# Fitting a nanobody to a metal-dependent hydrolase

A phenylalanine sits on a helix of the target, a metal-dependent hydrolase from unclassified Elusimicrobiota, in a site it shares with leucines, isoleucines and a loop histidine. The binder is a 112-residue nanobody. Every structure and outcome here is computed, with nothing measured in a laboratory.

Target: MAACITPKRVNVKPAEAEVKFQRLVSAWAKKIHAEPSRIRFQKMTKKWASCSTAGQITFNTALFAKSRKFQEAVVVHELVHLLVPNHGKLFRSIFLSFVPVGEKIFKGVSC

Starting binder: EVQLVESGGGLVQAGGSLRLSCVASGISKSLDNVAWYRQPPGNERDWVATIINGLTLYADSVKGRFTVSRDNAKNTLYLQMNSLEPEDTATYYCWDINKKIWGQGTLVTVSS

In silico complex, binder last:
């Protein structure tokens, strides 16, 4: 019966996952031309990320276990907040230009 | 220290064309990330078109009729408006996305 235990998913260690995620953020920041003032990682219960008015972006550590496409959508979403206020149409148009399926990616997704 | 001035508005018949200009002046007058907005009478400002980081984006209501362009040597943003309809009647504003500065606007009236 011990052999019936579902194997624990092998995750990259938190420090390695953080470095890999930071590289993803840096690559997108260059592509979008939007540089955060600071990047932090924190376990969150209600959000995937947040962006302060000063340009600090905090990413939920739960993102490390999500697909690359989900991670990219969250990263781009937060980086676009550095460019424009959330005015709806402009924000949405910029976001979808980089992540064409971004709204579909976010719809119905939960941990 | 930077100022945006729109021009080229006026009265035009439906089906007509108009070209708007937005000229940046002042100390930091480059136009990199820019947008056109419009405010119909009695309504809120609504996004029209944007140039941002090499992308050119349009609101669905103007796709195929309006063209945004930029002349960096002249620090000027343009909006070419074709096949104008009465619903395009509005005050048109340019907006510098990076500097968060609005122009004063230019009125476009499209008569039927």
């Amino acid at each position: 019966m011990a052999a019936c235990i579902t194997p624990k998913r092998v995750n990259v260690k938190p420090a390695e996952a953080e470095v890999k995620f930071q590289r993803l953020v840096s690559a997108w920041a260059k592509k979008i031309h939007a540089e955060p003032s600071r990047i932090r990682f924190q376990k969150m219960t209600k959000k995937w990320a947040s962006c302060s008015t000063a340009g600090q972006i905090t990413f939920n550590t739960a993102l490390f276990a999500k697909s690359r496409k989900f991670q990219e959508a969250v990263v781009v979403h937060e980086l676009v907040h550095l460019l424009v206020p959330n005015h709806g149409k402009l924000f949405r148009s910029i976001f979808l230009s980089f992540v064409p399926v971004g709204e579909k990616i976010f719809k119905g997704v939960s941990c | 220290e930077v100022q945006l001035v729109e021009s080229g508005g006026g009265l035009v018949q439906a089906g007509g064309s108009l070209r708007l200009s937005c000229v940046a002046s002042g100390i930091s007058k480059s136009l990199d990330n820019v947008a056109w907005y419009r405010q119909p009478p009695g309504n809120e400002r609504d996004w029209v078109a944007t140039i941002i980081n090499g992308l050119t984006l349009y609101a669905d209501s103007v796709k195929g009729r309006f063209t945004v362009s930029r002349d960096n040597a002249k620090n000027t943003l343009y909006l070419q408006m074709n096949s104008l309809e009465p619903e395009d009647t509005a005050t048109y504003y340019c907006w510098d996305i990076n500097k968060k500065i609005w122009g004063q606007g230019t009125l476009v009236t499209v008569s039927s």

Numbering runs sequentially along each chain, without an antibody scheme. Initially, the binder's CDR2 loop places T50 against target L90, I52 against L83 and I94, N53 against I32 and H33, L55 against F98, and L57 against S93 and I94. In the framework, W47 rests on target K89, L90 and S93, and D46 forms a salt bridge with K89.

Each variant is made from the current lead, the best design so far. Replacements are always in the binder.

## CDR2 and the neighbouring loops

Incorporating I52P, W95L and K100T is predicted to reduce affinity sharply. Binder I52 lies against target L83 and I94, while the other two have no steady partner. The variant cannot be placed reliably, perhaps because proline shortens that hydrophobic contact and constrains the backbone.

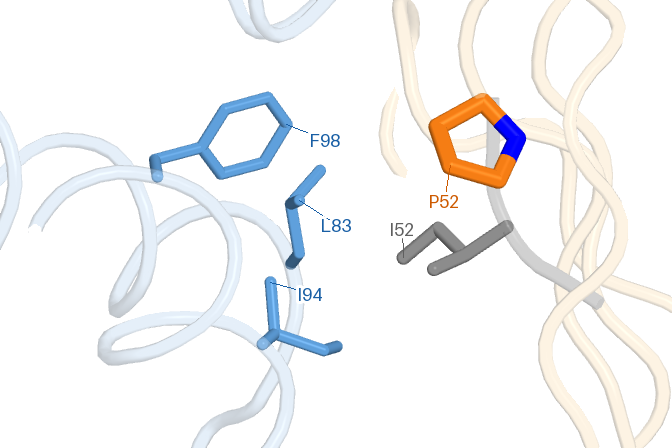
I52P near target L83, I94 and F98, with the old side chain gray, the new one orange and target residues blue. Only one of the repeated predictions is pictured each time, with dashes for its possible hydrogen bonds; the text follows the consensus of the predictions, so the two can differ.

Carrying N33V, the binder is expected to bind worse than the current lead. This CDR1 asparagine has no steady contact in the starting complex, and the variant has no dependable pose, so the contacts leave the loss unexplained.

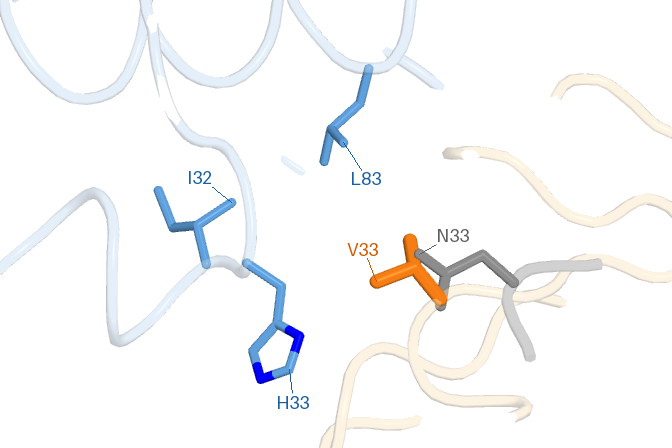
N33V beside target I32, H33 and L83.

Consider N53Y with I97V. Predicted affinity is lowered. Binder N53 hydrogen-bonds to the backbone of target I32 and leans on H33, while binder I97 grazes target L83. Tyrosine may be too bulky here, but the new pose is uncertain and either replacement could be responsible.

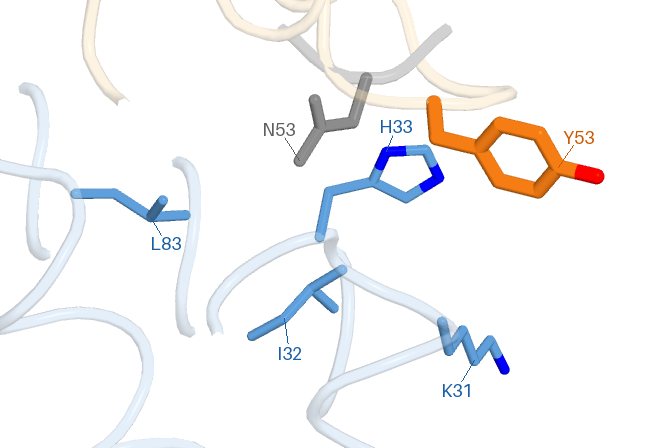
N53Y with target K31, I32, H33 and L83.

The modelled interaction of the T50D, N53G and L57N variant keeps roughly the strength of the current lead. Binder D50 and G53 only brush the target, but N57 hydrogen-bonds to target S93 and S97. The pose shifts, breaking the D46 salt bridge while bringing binder N33 to the backbone of target I32 and H33, and binder I52 onto target F98. Gains seem to offset losses, and the replacements are not kept.

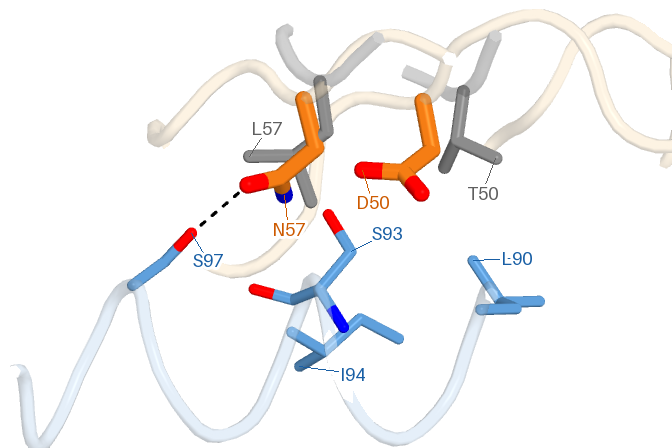
L57N and T50D facing target L90, S93, I94 and S97.

After L57D, the binder shows a predicted loss in affinity. The leucine lies across target S93 and I94, whereas the aspartate variant finds no clear placement. Since neutral asparagine is tolerated in the previous combination, the cost may come from partly burying a charge.

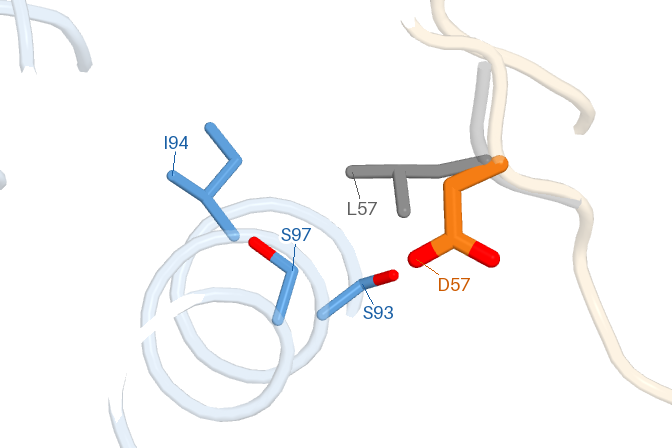
L57D laid onto the earlier pose, near target S93, I94 and S97.

With I52E and N53S applied, predicted binding is greatly reduced. No trustworthy pose remains. Glutamate would put a charge against hydrophobic target L83 and I94, and serine might lose asparagine's hydrogen bond to target I32.

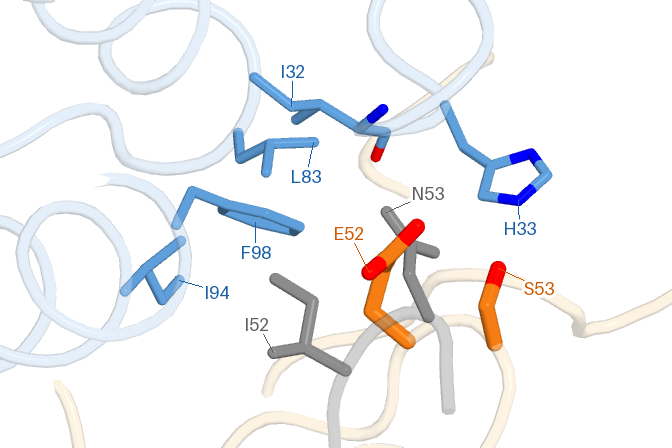
I52E and N53S among target I32, H33, L83, I94 and F98.

Incorporating I52P, L55H and W95Y is expected to cut affinity steeply. Binder I52 and L55 together cover target L83, I94 and F98, while W95 has no steady contact. Disturbing both aliphatic side chains plausibly explains why the variant cannot be positioned.

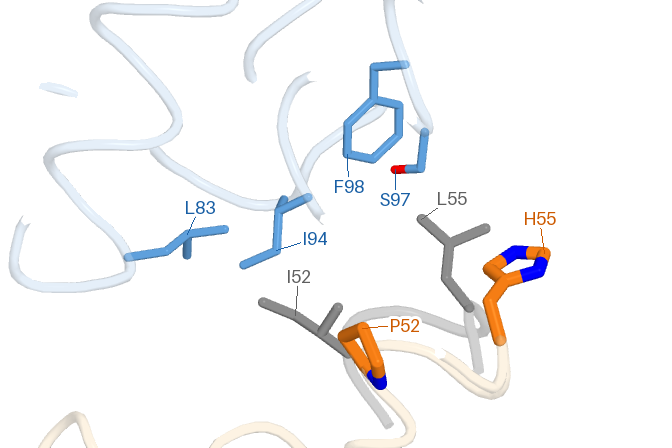
I52P and L55H laid onto the earlier pose, near target L83, I94, S97 and F98.

## Along the target helix from L90 to F98

Carrying T50V, the binder is predicted to bind better, and this variant becomes the current lead. Both side chains touch target L90, but valine has a methyl in place of threonine's hydroxyl, which probably suits a leucine neighbour. The pose shifts: binder N33 gains hydrogen bonds to the backbone of target I32 and H33, and binder I52 reaches target F98. Framework D46 and W47 let go of target K89.

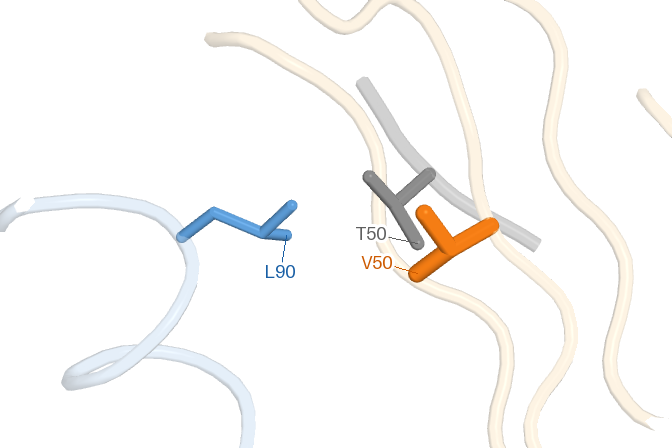
T50V beside target L90.

Consider V50L, N53S and L55N. Computed affinity is about unchanged, and the current lead stays. Binder position 50 moves from target L90 to I94. S53 preserves the hydrogen bond that N53 now makes to the backbone of target K31, and meets I32 and F98. That may compensate for N55, which only skims target S97 and F98 where leucine sits firmly.

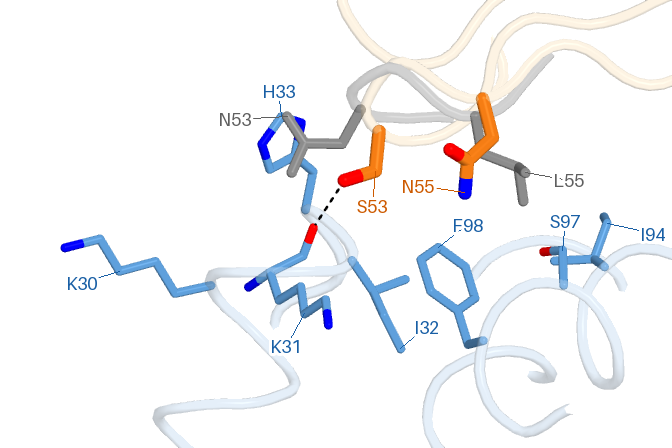
N53S and L55N with target K31, I32, S97 and F98.

The modelled interaction of the I52Y, L55P and K100P variant loses much of its strength. Binder I52 and L55 cover the patch around target F98, and K100 hydrogen-bonds to the backbone of target L82. Proline cannot donate that bond and may distort both loops, though without a reliable pose the causes remain open.

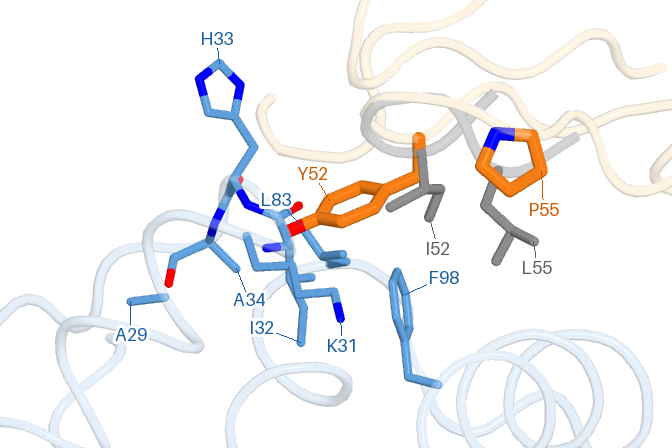
I52Y and L55P laid onto the earlier pose, near target I32, H33, L83 and F98.

## Around target H33, L82 and L83

After N98R, the binder shows a predicted loss in affinity. Binder N98, in CDR3, hydrogen-bonds to the backbone of target H33. The variant's placement is uncertain, suggesting that in these surroundings the longer arginine does not make up for that bond.

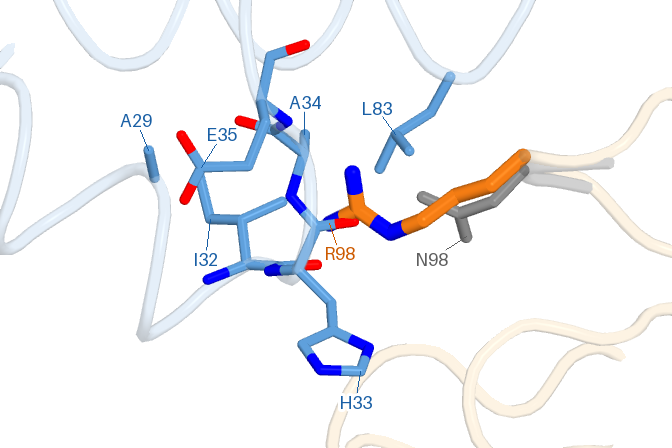
N98R laid onto the earlier pose, near target H33, A34, E35 and L83.

With N33F, L57R and I97V applied, binding is expected to fall steeply. No convincing complex emerges. Phenylalanine cannot reproduce asparagine's hydrogen bonds to target I32 and H33, arginine brings charge beside target I94, and valine has less reach toward target L83. Any of these could contribute.

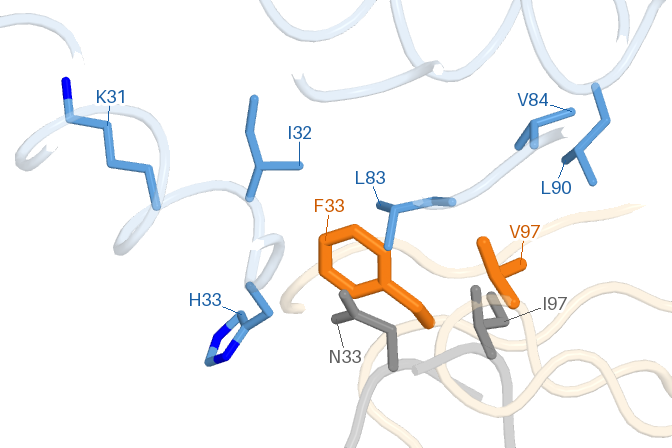
N33F and I97V among target I32, H33, L83 and V84.

Incorporating N33I and L55H is predicted to reduce affinity greatly. Isoleucine lacks the amide that binds the backbone of target I32 and H33, and histidine offers target S97 and F98 a more polar surface than leucine. The pose is unresolved, as with both earlier hydrophobic replacements of binder N33.

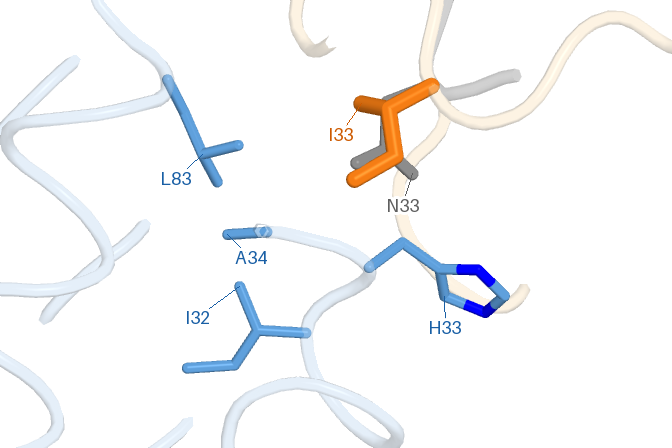
N33I beside target I32, H33, A34 and L83.

Carrying I52W and L57S, the binder is expected to bind far worse than the current lead. Tryptophan needs more room among target L83, I94 and F98, while serine gives up leucine's coverage of target S93 and I94. The variant has no settled placement, and the two effects cannot be separated.

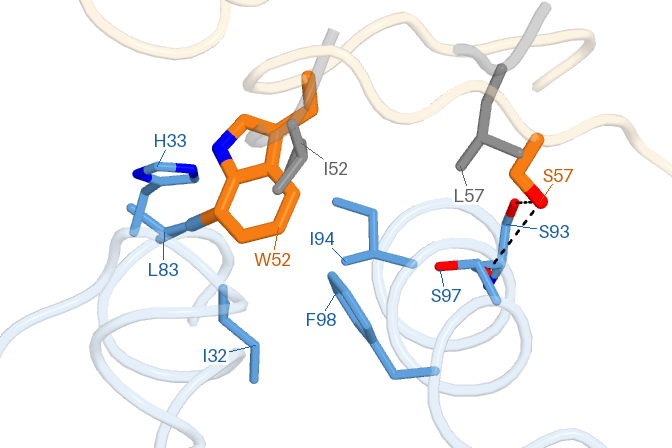
I52W and L57S facing target L83, S93, I94 and F98.

Consider K100E. Predicted affinity is lowered sharply. Lysine can donate a hydrogen bond to the backbone carbonyl of target L82, whereas glutamate's carboxylate would repel that oxygen. Losing a reliable pose to this single replacement suggests that the contact matters.

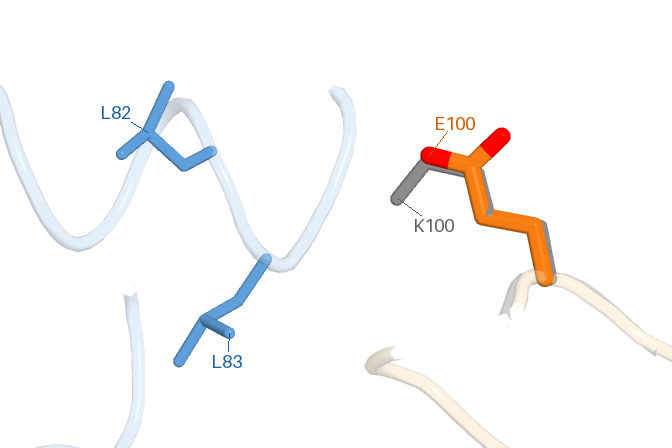
K100E laid onto the earlier pose, beside target L82 and L83.

## Between target I32, L83 and F98

The modelled interaction of the I52W, L55N and I97L variant keeps about the strength of the current lead, which is retained. Binder W52 holds on to target L83, I94 and F98 and adds a hydrogen bond to the I32 backbone, so tryptophan can fit in some combinations. Binder N55 disengages, L97 makes only glancing contacts, N33 loses its hydrogen bonds and N53 no longer leans on target K31. In apparent compensation, framework Y37 meets target L90, and D46 and W47 return to target K89.

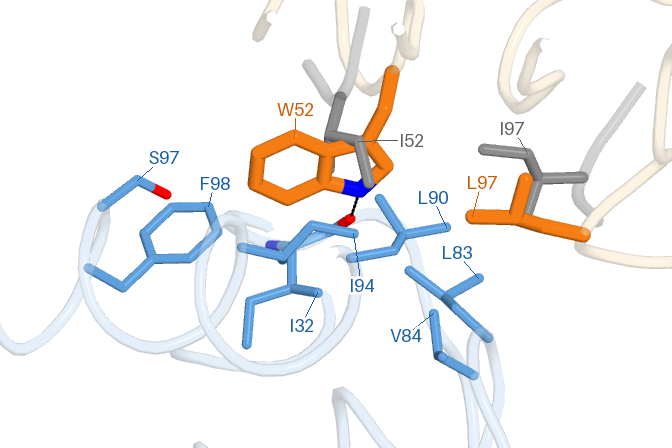
I52W and I97L among target I32, L83, V84, I94 and F98.

After N53L, the binder shows a large predicted loss in affinity. Leucine is close to asparagine in size but cannot make its hydrogen bond to the backbone of target K31, and no clear pose results. Glycine also lacks that ability yet is tolerated in an earlier combination, so the trouble may be nonpolar bulk against a polar backbone.

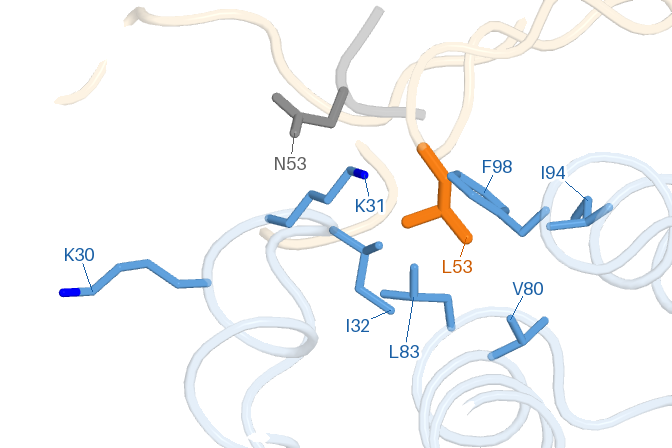
N53L near target K31, I32, L83 and F98.

With S30N, I97L and N98R applied, predicted binding is enhanced, and all three join V50 in the current lead. Binder position 30 has no steady contact before or after, L97 takes over isoleucine's contact with target L83, and R98 trades a backbone hydrogen bond for light touches on target H33 and L83. Binder N53 shifts its packing from target K31 to H33, while I52 leaves target L83 and L55 leaves target S97.

These contacts do not explain the gain. Because N98R alone is unfavourable, one or both accompanying replacements presumably outweigh or alter its effect.

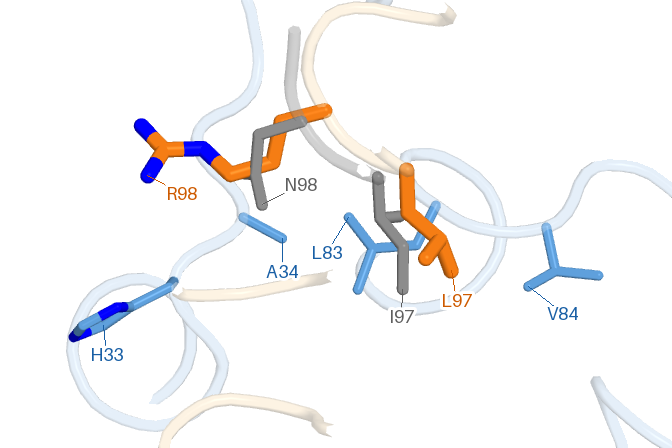
I97L and N98R beside target H33, A34, L83 and V84.

Incorporating N53Q and L55Y is predicted to boost affinity, and both are kept. Binder Q53 gives up the bond to target K31, but retains one to H33 and spreads across I32, H33 and F98. Y55 stays on target F98 and adds packing and a backbone hydrogen bond at S97. Binder N33 loses its bond to target H33. Both new side chains combine more surface with a polar tip, which may explain the gain, though neither is tested alone.

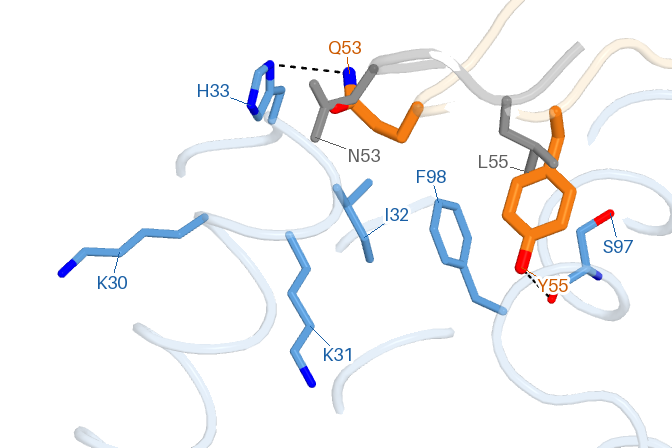
N53Q and L55Y with target K31, I32, H33, S97 and F98.

## The whole interface

The best design carries S30N, T50V, N53Q, L55Y, I97L and N98R. It is predicted to bind far better than the start, with moderate confidence in its modelled interface.

Final binder: EVQLVESGGGLVQAGGSLRLSCVASGISKNLDNVAWYRQPPGNERDWVAVIIQGYTLYADSVKGRFTVSRDNAKNTLYLQMNSLEPEDTATYYCWDLRKKIWGQGTLVTVSS

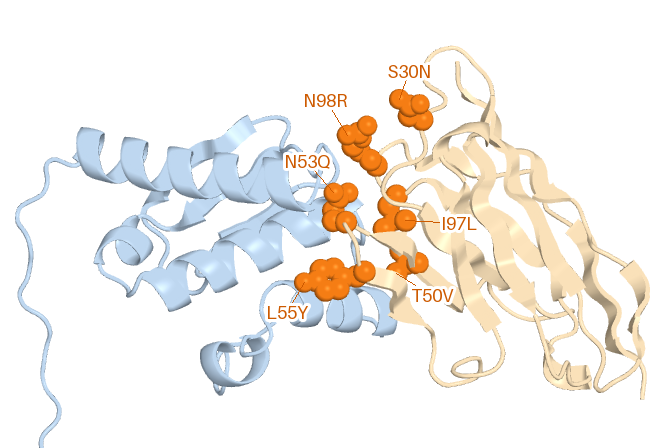
The final complex, with the target pale blue, the binder pale orange and side chains that differ from the start as orange spheres.

The predictions favor a hydrophobic binder surface, with W47 and V50 on target L90, I52 on I94 and F98, L57 on S93 and I94, and L97 on L83. Of the retained replacements, only T50V shows a benefit in isolation. Around that surface they favor hydrogen-bonding side chains, mostly directed at the target's backbone: binder N33 to target I32, Y55 to S97, and K100 to L82 and L83. Binder D32 and Q53 hydrogen-bond to target H33, with R98 alongside.

The clearest things to avoid in the binder are a hydrophobic residue at 33, leucine at 53, and a negative charge at 57 or 100. Proline, glutamate and tyrosine at 52 also fare poorly, though only combinations test them. Overall, the predictions favor covering this target's nonpolar side chains while giving its exposed backbone polar partners.